Interviewer: The target is a bacterial D-aminoacyl-tRNA deacylase: MKVVIQRVRSANVAVDEQIVSEIGNGIVLLWGVKKGDSFEDADNIINKIGNLRIFSDDSNKMNKSIKEIEGEILLVSQFTLLANTSKGNRPSFIDAETPDLAAEMIKYCANKLSKFSTVKEGIFGANMKVSIENDGPVTIVLESENGKLQN

The starting design is an 80-residue minibinder: GRHITPKELRPVVARAAEYIQAKLDIDVDIREEGDYVVVRYKDKKGNPKEKRIPKEDIYRNFPENALLITFLLRLVEADQ

Predicted starting complex, target first:
């Protein structure tokens, strides 16, 4: 399971030029589900997301979690994070989960994340325009495989 | 239950083509043509294939985008 976290001042998803989801201060999660990913892999990443200290405190140090600032989450499914480019310039996505199982995993993750933050979602399987105002910038990549965080 | 609407179909069709091309590493064209979604690709022997799915069958049978895309993936994959 591979997830990209971007700290944002604002972000939104548009489909056919209409905004379907929008957040202010918080994070965008680009979430890639791999074949064989488990709920344990999701839980490892979700727990890390909730406790990462990437928001400024009163002394301008990154010491606050998304919970502490009451930040919002924009959750976007992103199978292309699973690109393998080792065999040439055309990426392979053979390891990406099928859309039906990936959508079930994304729904699980949204529900779990909602326990500590407001979660808004893109539209799974739709072509989307994702607008991201990265704040910092701050971008973090998390991976979990076989129930173990890799980083 | 909920069904995919005509308005929702266009962005799903565009994404399905990208996903299937990426997943199977082949060229796939998927577009709306009249009352059909038309899927065009080559089989494992290089022969052109065309599958025509009535839009009414999509609206009736697929409540979620993920189920439609999985169906289209399996349809193309069966010829590979």
């Amino acid at each position: 399971m591979k997830v990209v976290i971007q700290r944002v001042r604002s972000a939104n998803v548009a489909v056919d030029e209409q905004i379907v989801s929008e957040i202010g201060n918080g994070i965008v999660l680009l979430w890639g589900v791999k074949k064989g990913d488990s709920f344990e892999d999701a839980d490892n990443i979700i727990n890390k997301i909730g406790n990462l200290r990437i928001f400024s405190d009163d002394s301008n140090k990154m010491n606050k979690s998304i919970k502490e600032i009451e930040g919002e989450i924009l959750l976007v499914s992103q199978f292309t994070l699973l690109a393998n480019t080792s065999k040439g310039n055309r990426p392979s996505f053979i390891d990406a989960e099928t859309p039906d199982l990936a959508a079930e995993m994304i729904k699980y993750c949204a529900n779990k994340l909602s326990k500590f933050s407001t979660v808004k979602e893109g539209i799974f399987g739709a072509n989307m325009k994702v607008s991201i105002e990265n704040d910092g910038p701050v971008t973090i990549v998390l991976e979990s495989e076989n129930g173990k965080l890799q980083n | 239950g909920r069904h995919i609407t005509p308005k929702e179909l266009r962005p799903v069709v565009a994404r399905a083509a990208e996903y299937i091309q990426a997943k199977l590493d082949i060229d796939v064209d998927i577009r709306e043509e009249g009352d059909y979604v038309v899927v065009r690709y080559k089989d494992k022997k290089g022969n052109p294939k065309e599958k025509r799915i009535p839009k009414e069958d999509i609206y009736r049978n697929f409540p979620e985008n993920a189920l439609l895309i999985t169906f289209l993936l399996r349809l193309v994959e069966a010829d590979q």

How does it sit on the target?

Designer: The structures and binding outcomes here all come from a computer model's assessment of the interface, not from measurement. The binder's first helix lays Pro11 against target Val15 and Ala126, while its Arg15, Tyr19 and Ala22 gather around target Phe79. Binder Lys23 hydrogen-bonds to a target loop, and binder Asp25 and Asp27 form salt bridges with target Arg90. The third helix meets target Pro99, Asp100, Phe124 and Gly125.

Interviewer: What happens on mutating the binder's arginine 15 to tyrosine?

Designer: The variant ranks far higher and is carried forward. Tyrosine keeps the packing against target Phe79, Gly125 and Ala126 and adds a backbone hydrogen bond to target Asn127. An aromatic ring probably suits this largely nonpolar patch better than a flexible, charged chain.

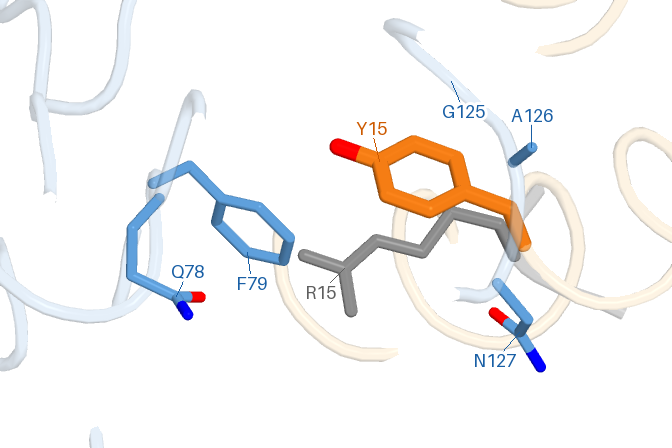
Arginine 15 to tyrosine, with the old side chain gray, the new one orange, and target residues including Phe79, Ala126 and Asn127 blue. Throughout, dashed lines are the polar contacts of just the one model drawn; some don't hold up in repeat predictions, and the text doesn't count them.

Interviewer: And proline 11 to serine with valine 12 to alanine?

Designer: That pair ranks lower and is dropped. Ser11 still touches target Ala126, but loses proline's contact with target Val15 and backbone bond to Asn127. Position 12 stays peripheral, and binder Asn65 loses its bond to target Phe124. Neither mutation can be blamed alone.

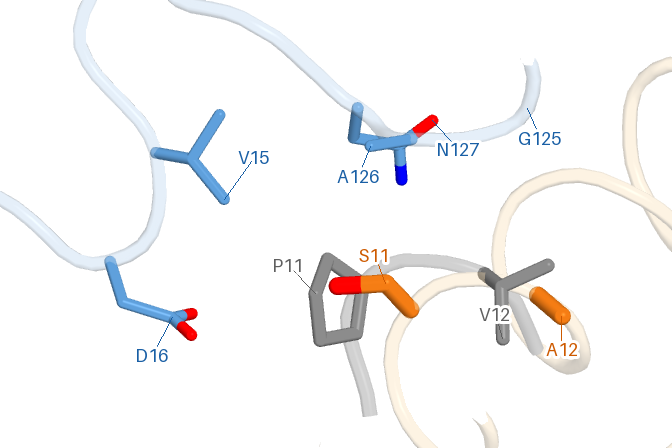
Proline 11 to serine and valine 12 to alanine, near target Val15, Gly125 and Ala126.

Interviewer: What about alanine 14 to proline?

Designer: It is predicted to stabilize the complex and joins the best design so far. The contacts don't explain why: both residues rest against target Asn127, while binder Asn65 loses contact with target Gly125 and binder Arg74 loses a salt bridge to target Asp100.

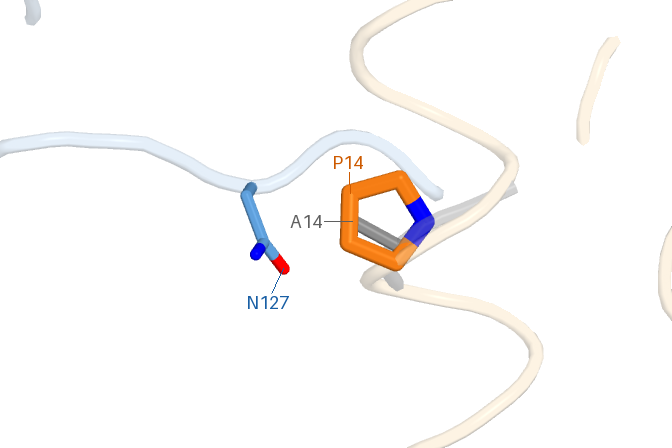
Alanine 14 to proline, beside target Asn127.

Interviewer: Alanine 22 to tryptophan?

Designer: This ranks worse, so it isn't kept. Tryptophan reaches the same target residues as alanine, Phe79 and Phe93. Its rigid bulk may be awkward to accommodate there.

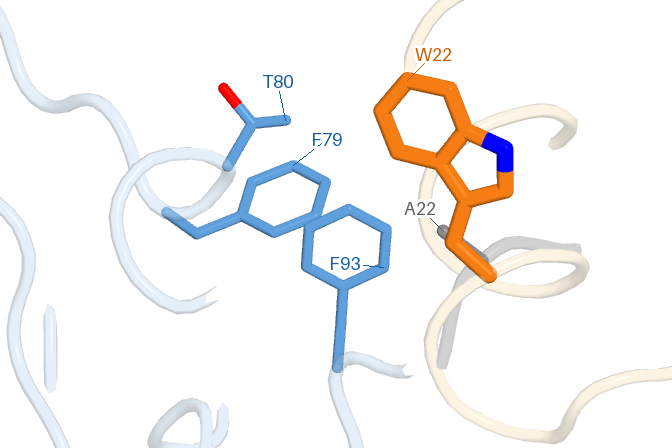
Alanine 22 to tryptophan, with target Phe79 and Phe93.

Interviewer: How does alanine 66 to glycine fare?

Designer: The ranking hardly moves, and alanine stays. Packing against target Pro99 and Phe124 gives way to a backbone hydrogen bond with target Asp100, which also gains a bond from binder Thr70. These changes may offset each other.

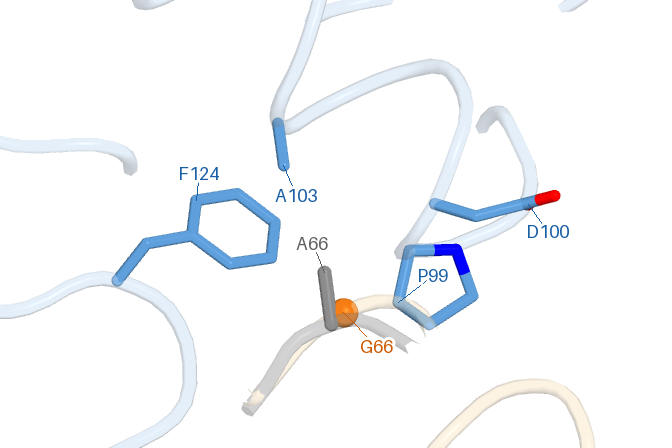
Alanine 66 to glycine, near target Pro99, Asp100 and Phe124.

Interviewer: Tyrosine 19 to phenylalanine, together with alanine 22 to lysine?

Designer: The pair is predicted to boost binding, and both are kept. Phe19 gives up the hydrogen bond to target Glu97's backbone but still lies against target Phe79 and Pro99. Lys22 contacts target Phe79 and Phe93, as alanine does, perhaps using its flexible hydrocarbon stem. The gain can't be assigned to either mutation.

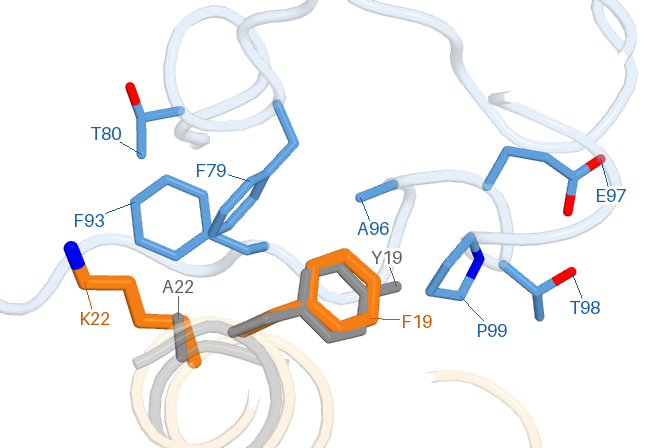
Tyrosine 19 to phenylalanine and alanine 22 to lysine, with target Phe79, Phe93 and Pro99.

Interviewer: What does tyrosine 15 to aspartate do?

Designer: It ranks far worse, and tyrosine stays. The model can't place this variant reliably. Presumably a short, charged side chain is a poor substitute for a ring against target Phe79, Gly125 and Ala126.

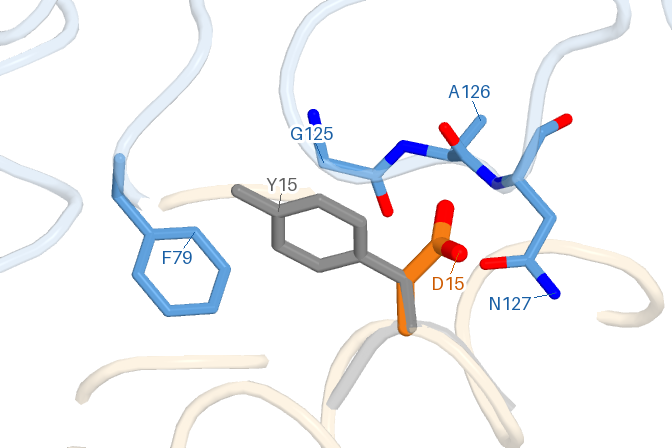
Tyrosine 15 to aspartate, overlaid on the earlier pose near target Phe79 and Ala126.

Interviewer: And lysine 23 to glutamate?

Designer: This is predicted to diminish binding sharply and is discarded. Despite the like charge of target Lys35 nearby, binder Lys23 touches target Ile94 and hydrogen-bonds to the backbone there and at Ala96. The variant has no dependable pose, possibly because glutamate cannot donate those bonds.

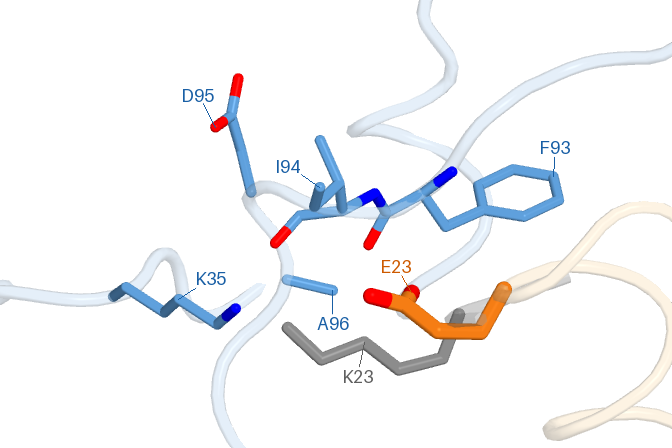
Lysine 23 to glutamate, with target Lys35, Ile94 and Ala96.

Interviewer: Glutamate 18 to methionine?

Designer: It ranks about level and isn't adopted. Methionine settles against target Phe79, which glutamate only grazes, but the added contact brings no clear benefit.

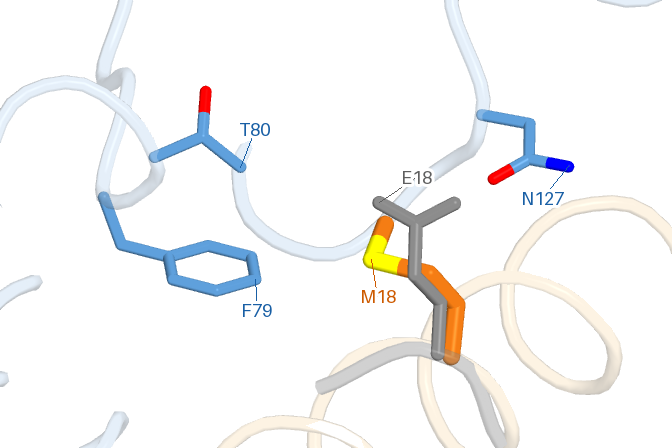
Glutamate 18 to methionine, beside target Phe79.

Interviewer: How about valine 12 to threonine?

Designer: Predicted binding is essentially unchanged, so valine remains. Valine skims target Gly125 and Ala126, whereas threonine hydrogen-bonds to the Gly125 backbone. That bond may only repay the cost of taking the hydroxyl out of water.

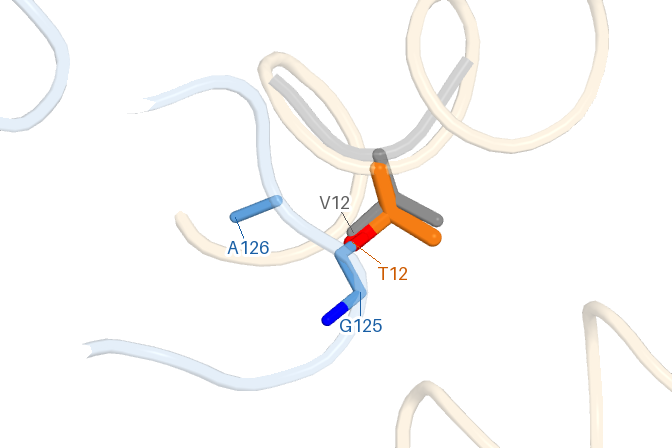
Valine 12 to threonine, near target Gly125 and Ala126.

Interviewer: And valine 12 to methionine with alanine 66 to glycine?

Designer: Together they are predicted to destabilize the complex, and neither is kept. Met12 just brushes target Gly125, and Gly66 loses alanine's packing against target Pro99 and Phe124. Binder Asn65 loses its bond to target Phe124, though binder Leu67 gains contact with target Asp100. Glycine alone is neutral in an earlier design, which suggests methionine or the combination is responsible.

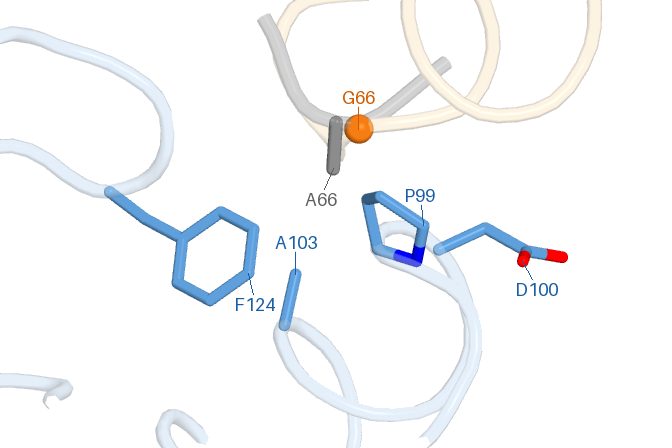
Alanine 66 to glycine, with target Pro99, Asp100 and Phe124.

Interviewer: Proline 14 to tryptophan?

Designer: That ranks lower, leaving proline in place. Both touch target Asn127, but binder Tyr15 loses its backbone bond to that residue. A new contact between binder Pro11 and target Asp16 apparently doesn't compensate.

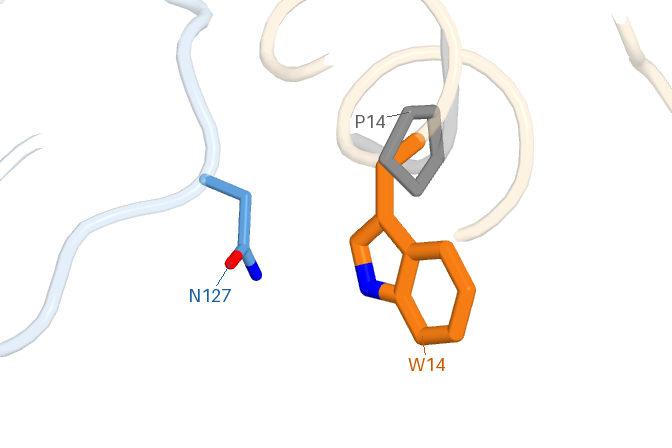
Proline 14 to tryptophan, beside target Asn127.

Interviewer: What comes of alanine 66 to leucine?

Designer: It ranks far lower than the best design so far and is set aside. Leucine keeps target Pro99 and Phe124 as partners and also reaches Ala103. The likely trouble is crowding where the third helix approaches the target closely.

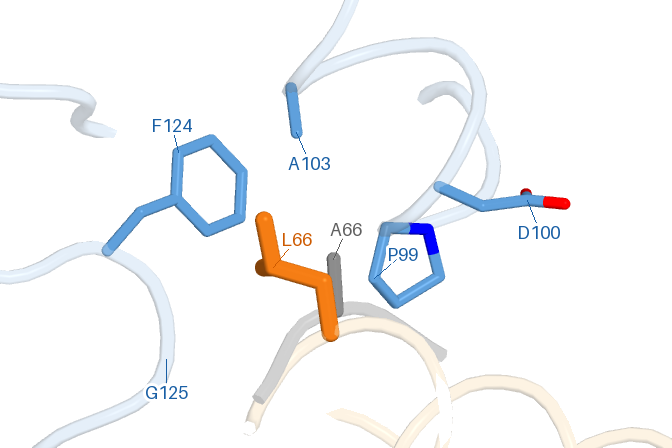
Alanine 66 to leucine, among target Pro99, Ala103 and Phe124.

Interviewer: Proline 11 to glutamine?

Designer: The mutation is predicted to diminish binding, so proline stays. Glutamine preserves packing against target Val15 and Ala126 and hydrogen-bonds to target Asp16, which binder Lys7 now touches. However, binder positions 11 and 15 both lose their bonds to target Asn127, and binder Ile69 leaves target Gly125. Proline may help align the backbone with this loop.

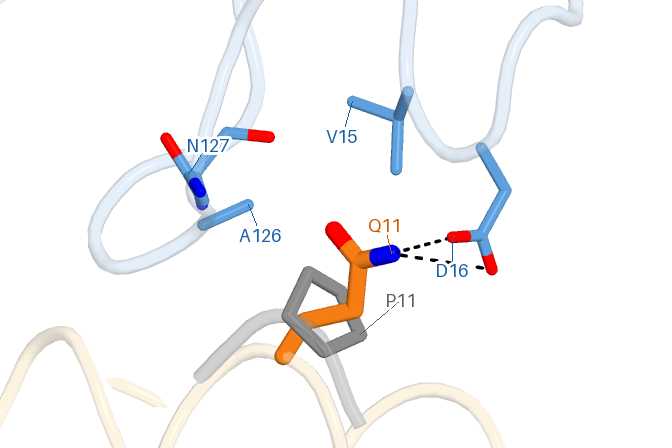
Proline 11 to glutamine, with target Val15, Asp16 and Asn127.

Interviewer: What about phenylalanine 19 to alanine with arginine 74 to lysine?

Designer: This variant ranks much worse and is dropped. Its placement is uncertain. Binder Arg74 has no stable target partner in the best design so far, so removing the ring from target Phe79 and Pro99 is the likelier cause, though the pair doesn't isolate it.

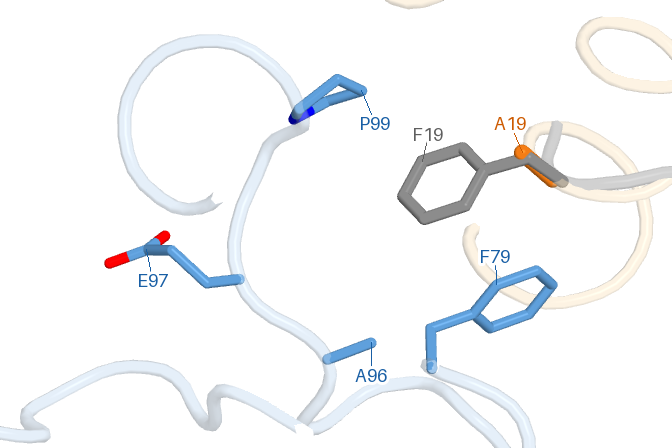
Phenylalanine 19 to alanine, overlaid on the earlier pose near target Phe79 and Pro99.

Interviewer: Isoleucine 69 to valine?

Designer: The two rank about equally, and isoleucine is retained. The shorter valine still meets target Pro99 but not Gly125, suggesting that the latter contact matters little.

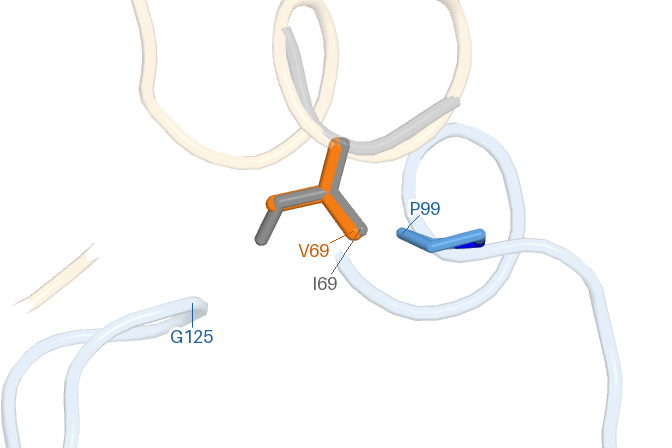
Isoleucine 69 to valine, with target Pro99 and Gly125.

Interviewer: And tyrosine 15 to serine with lysine 23 to arginine?

Designer: They are predicted to destabilize the complex greatly, and neither is adopted. No trustworthy pose emerges. Serine removes the ring from target Phe79, and arginine may not reproduce lysine's bonds to target Ile94 and Ala96, but their effects can't be separated.

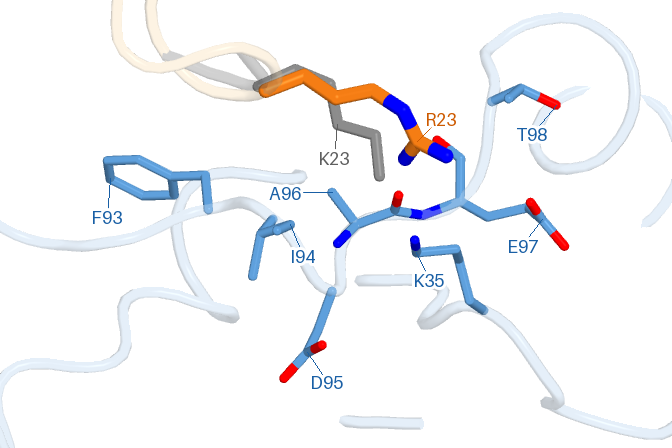
Lysine 23 to arginine, overlaid on the earlier pose near target Ile94 and Ala96.

Interviewer: Which design is best overall?

Designer: The one carrying Pro14, Tyr15, Phe19 and Lys22, which ranks far higher than the start and has a confidently predicted interface: GRHITPKELRPVVPYAAEFIQKKLDIDVDIREEGDYVVVRYKDKKGNPKEKRIPKEDIYRNFPENALLITFLLRLVEADQ

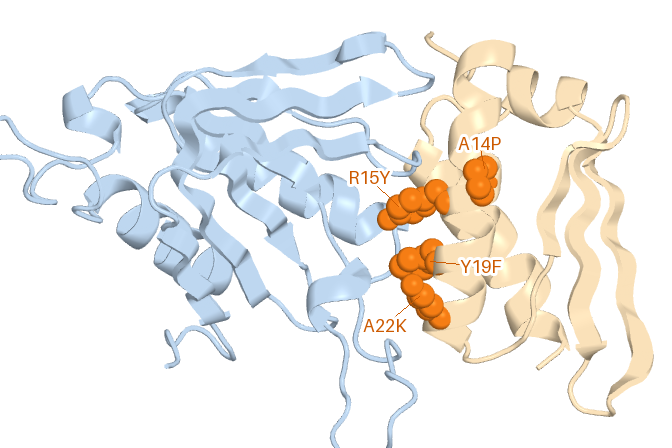
The whole complex, with the target pale blue, the binder pale orange, and side chains that differ from the start as orange spheres.

Interviewer: What does this target want from a binder?

Designer: The predictions favor aromatic rings at binder positions 15 and 19 against target Phe79, and lysine at 23 bonding to the target backbone at Ile94 and Ala96. They favor prolines at binder positions 11 and 14, beside target Asn127. Lysine suits position 22, at least alongside Phe19. On the third helix, position 66 does best kept small, while 69 accepts isoleucine or valine.

They disfavor acidic residues at 15 or 23, tryptophan at 14 or 22, and leucine at 66. Extra contacts from binder positions 12 and 18 bring no predicted gain.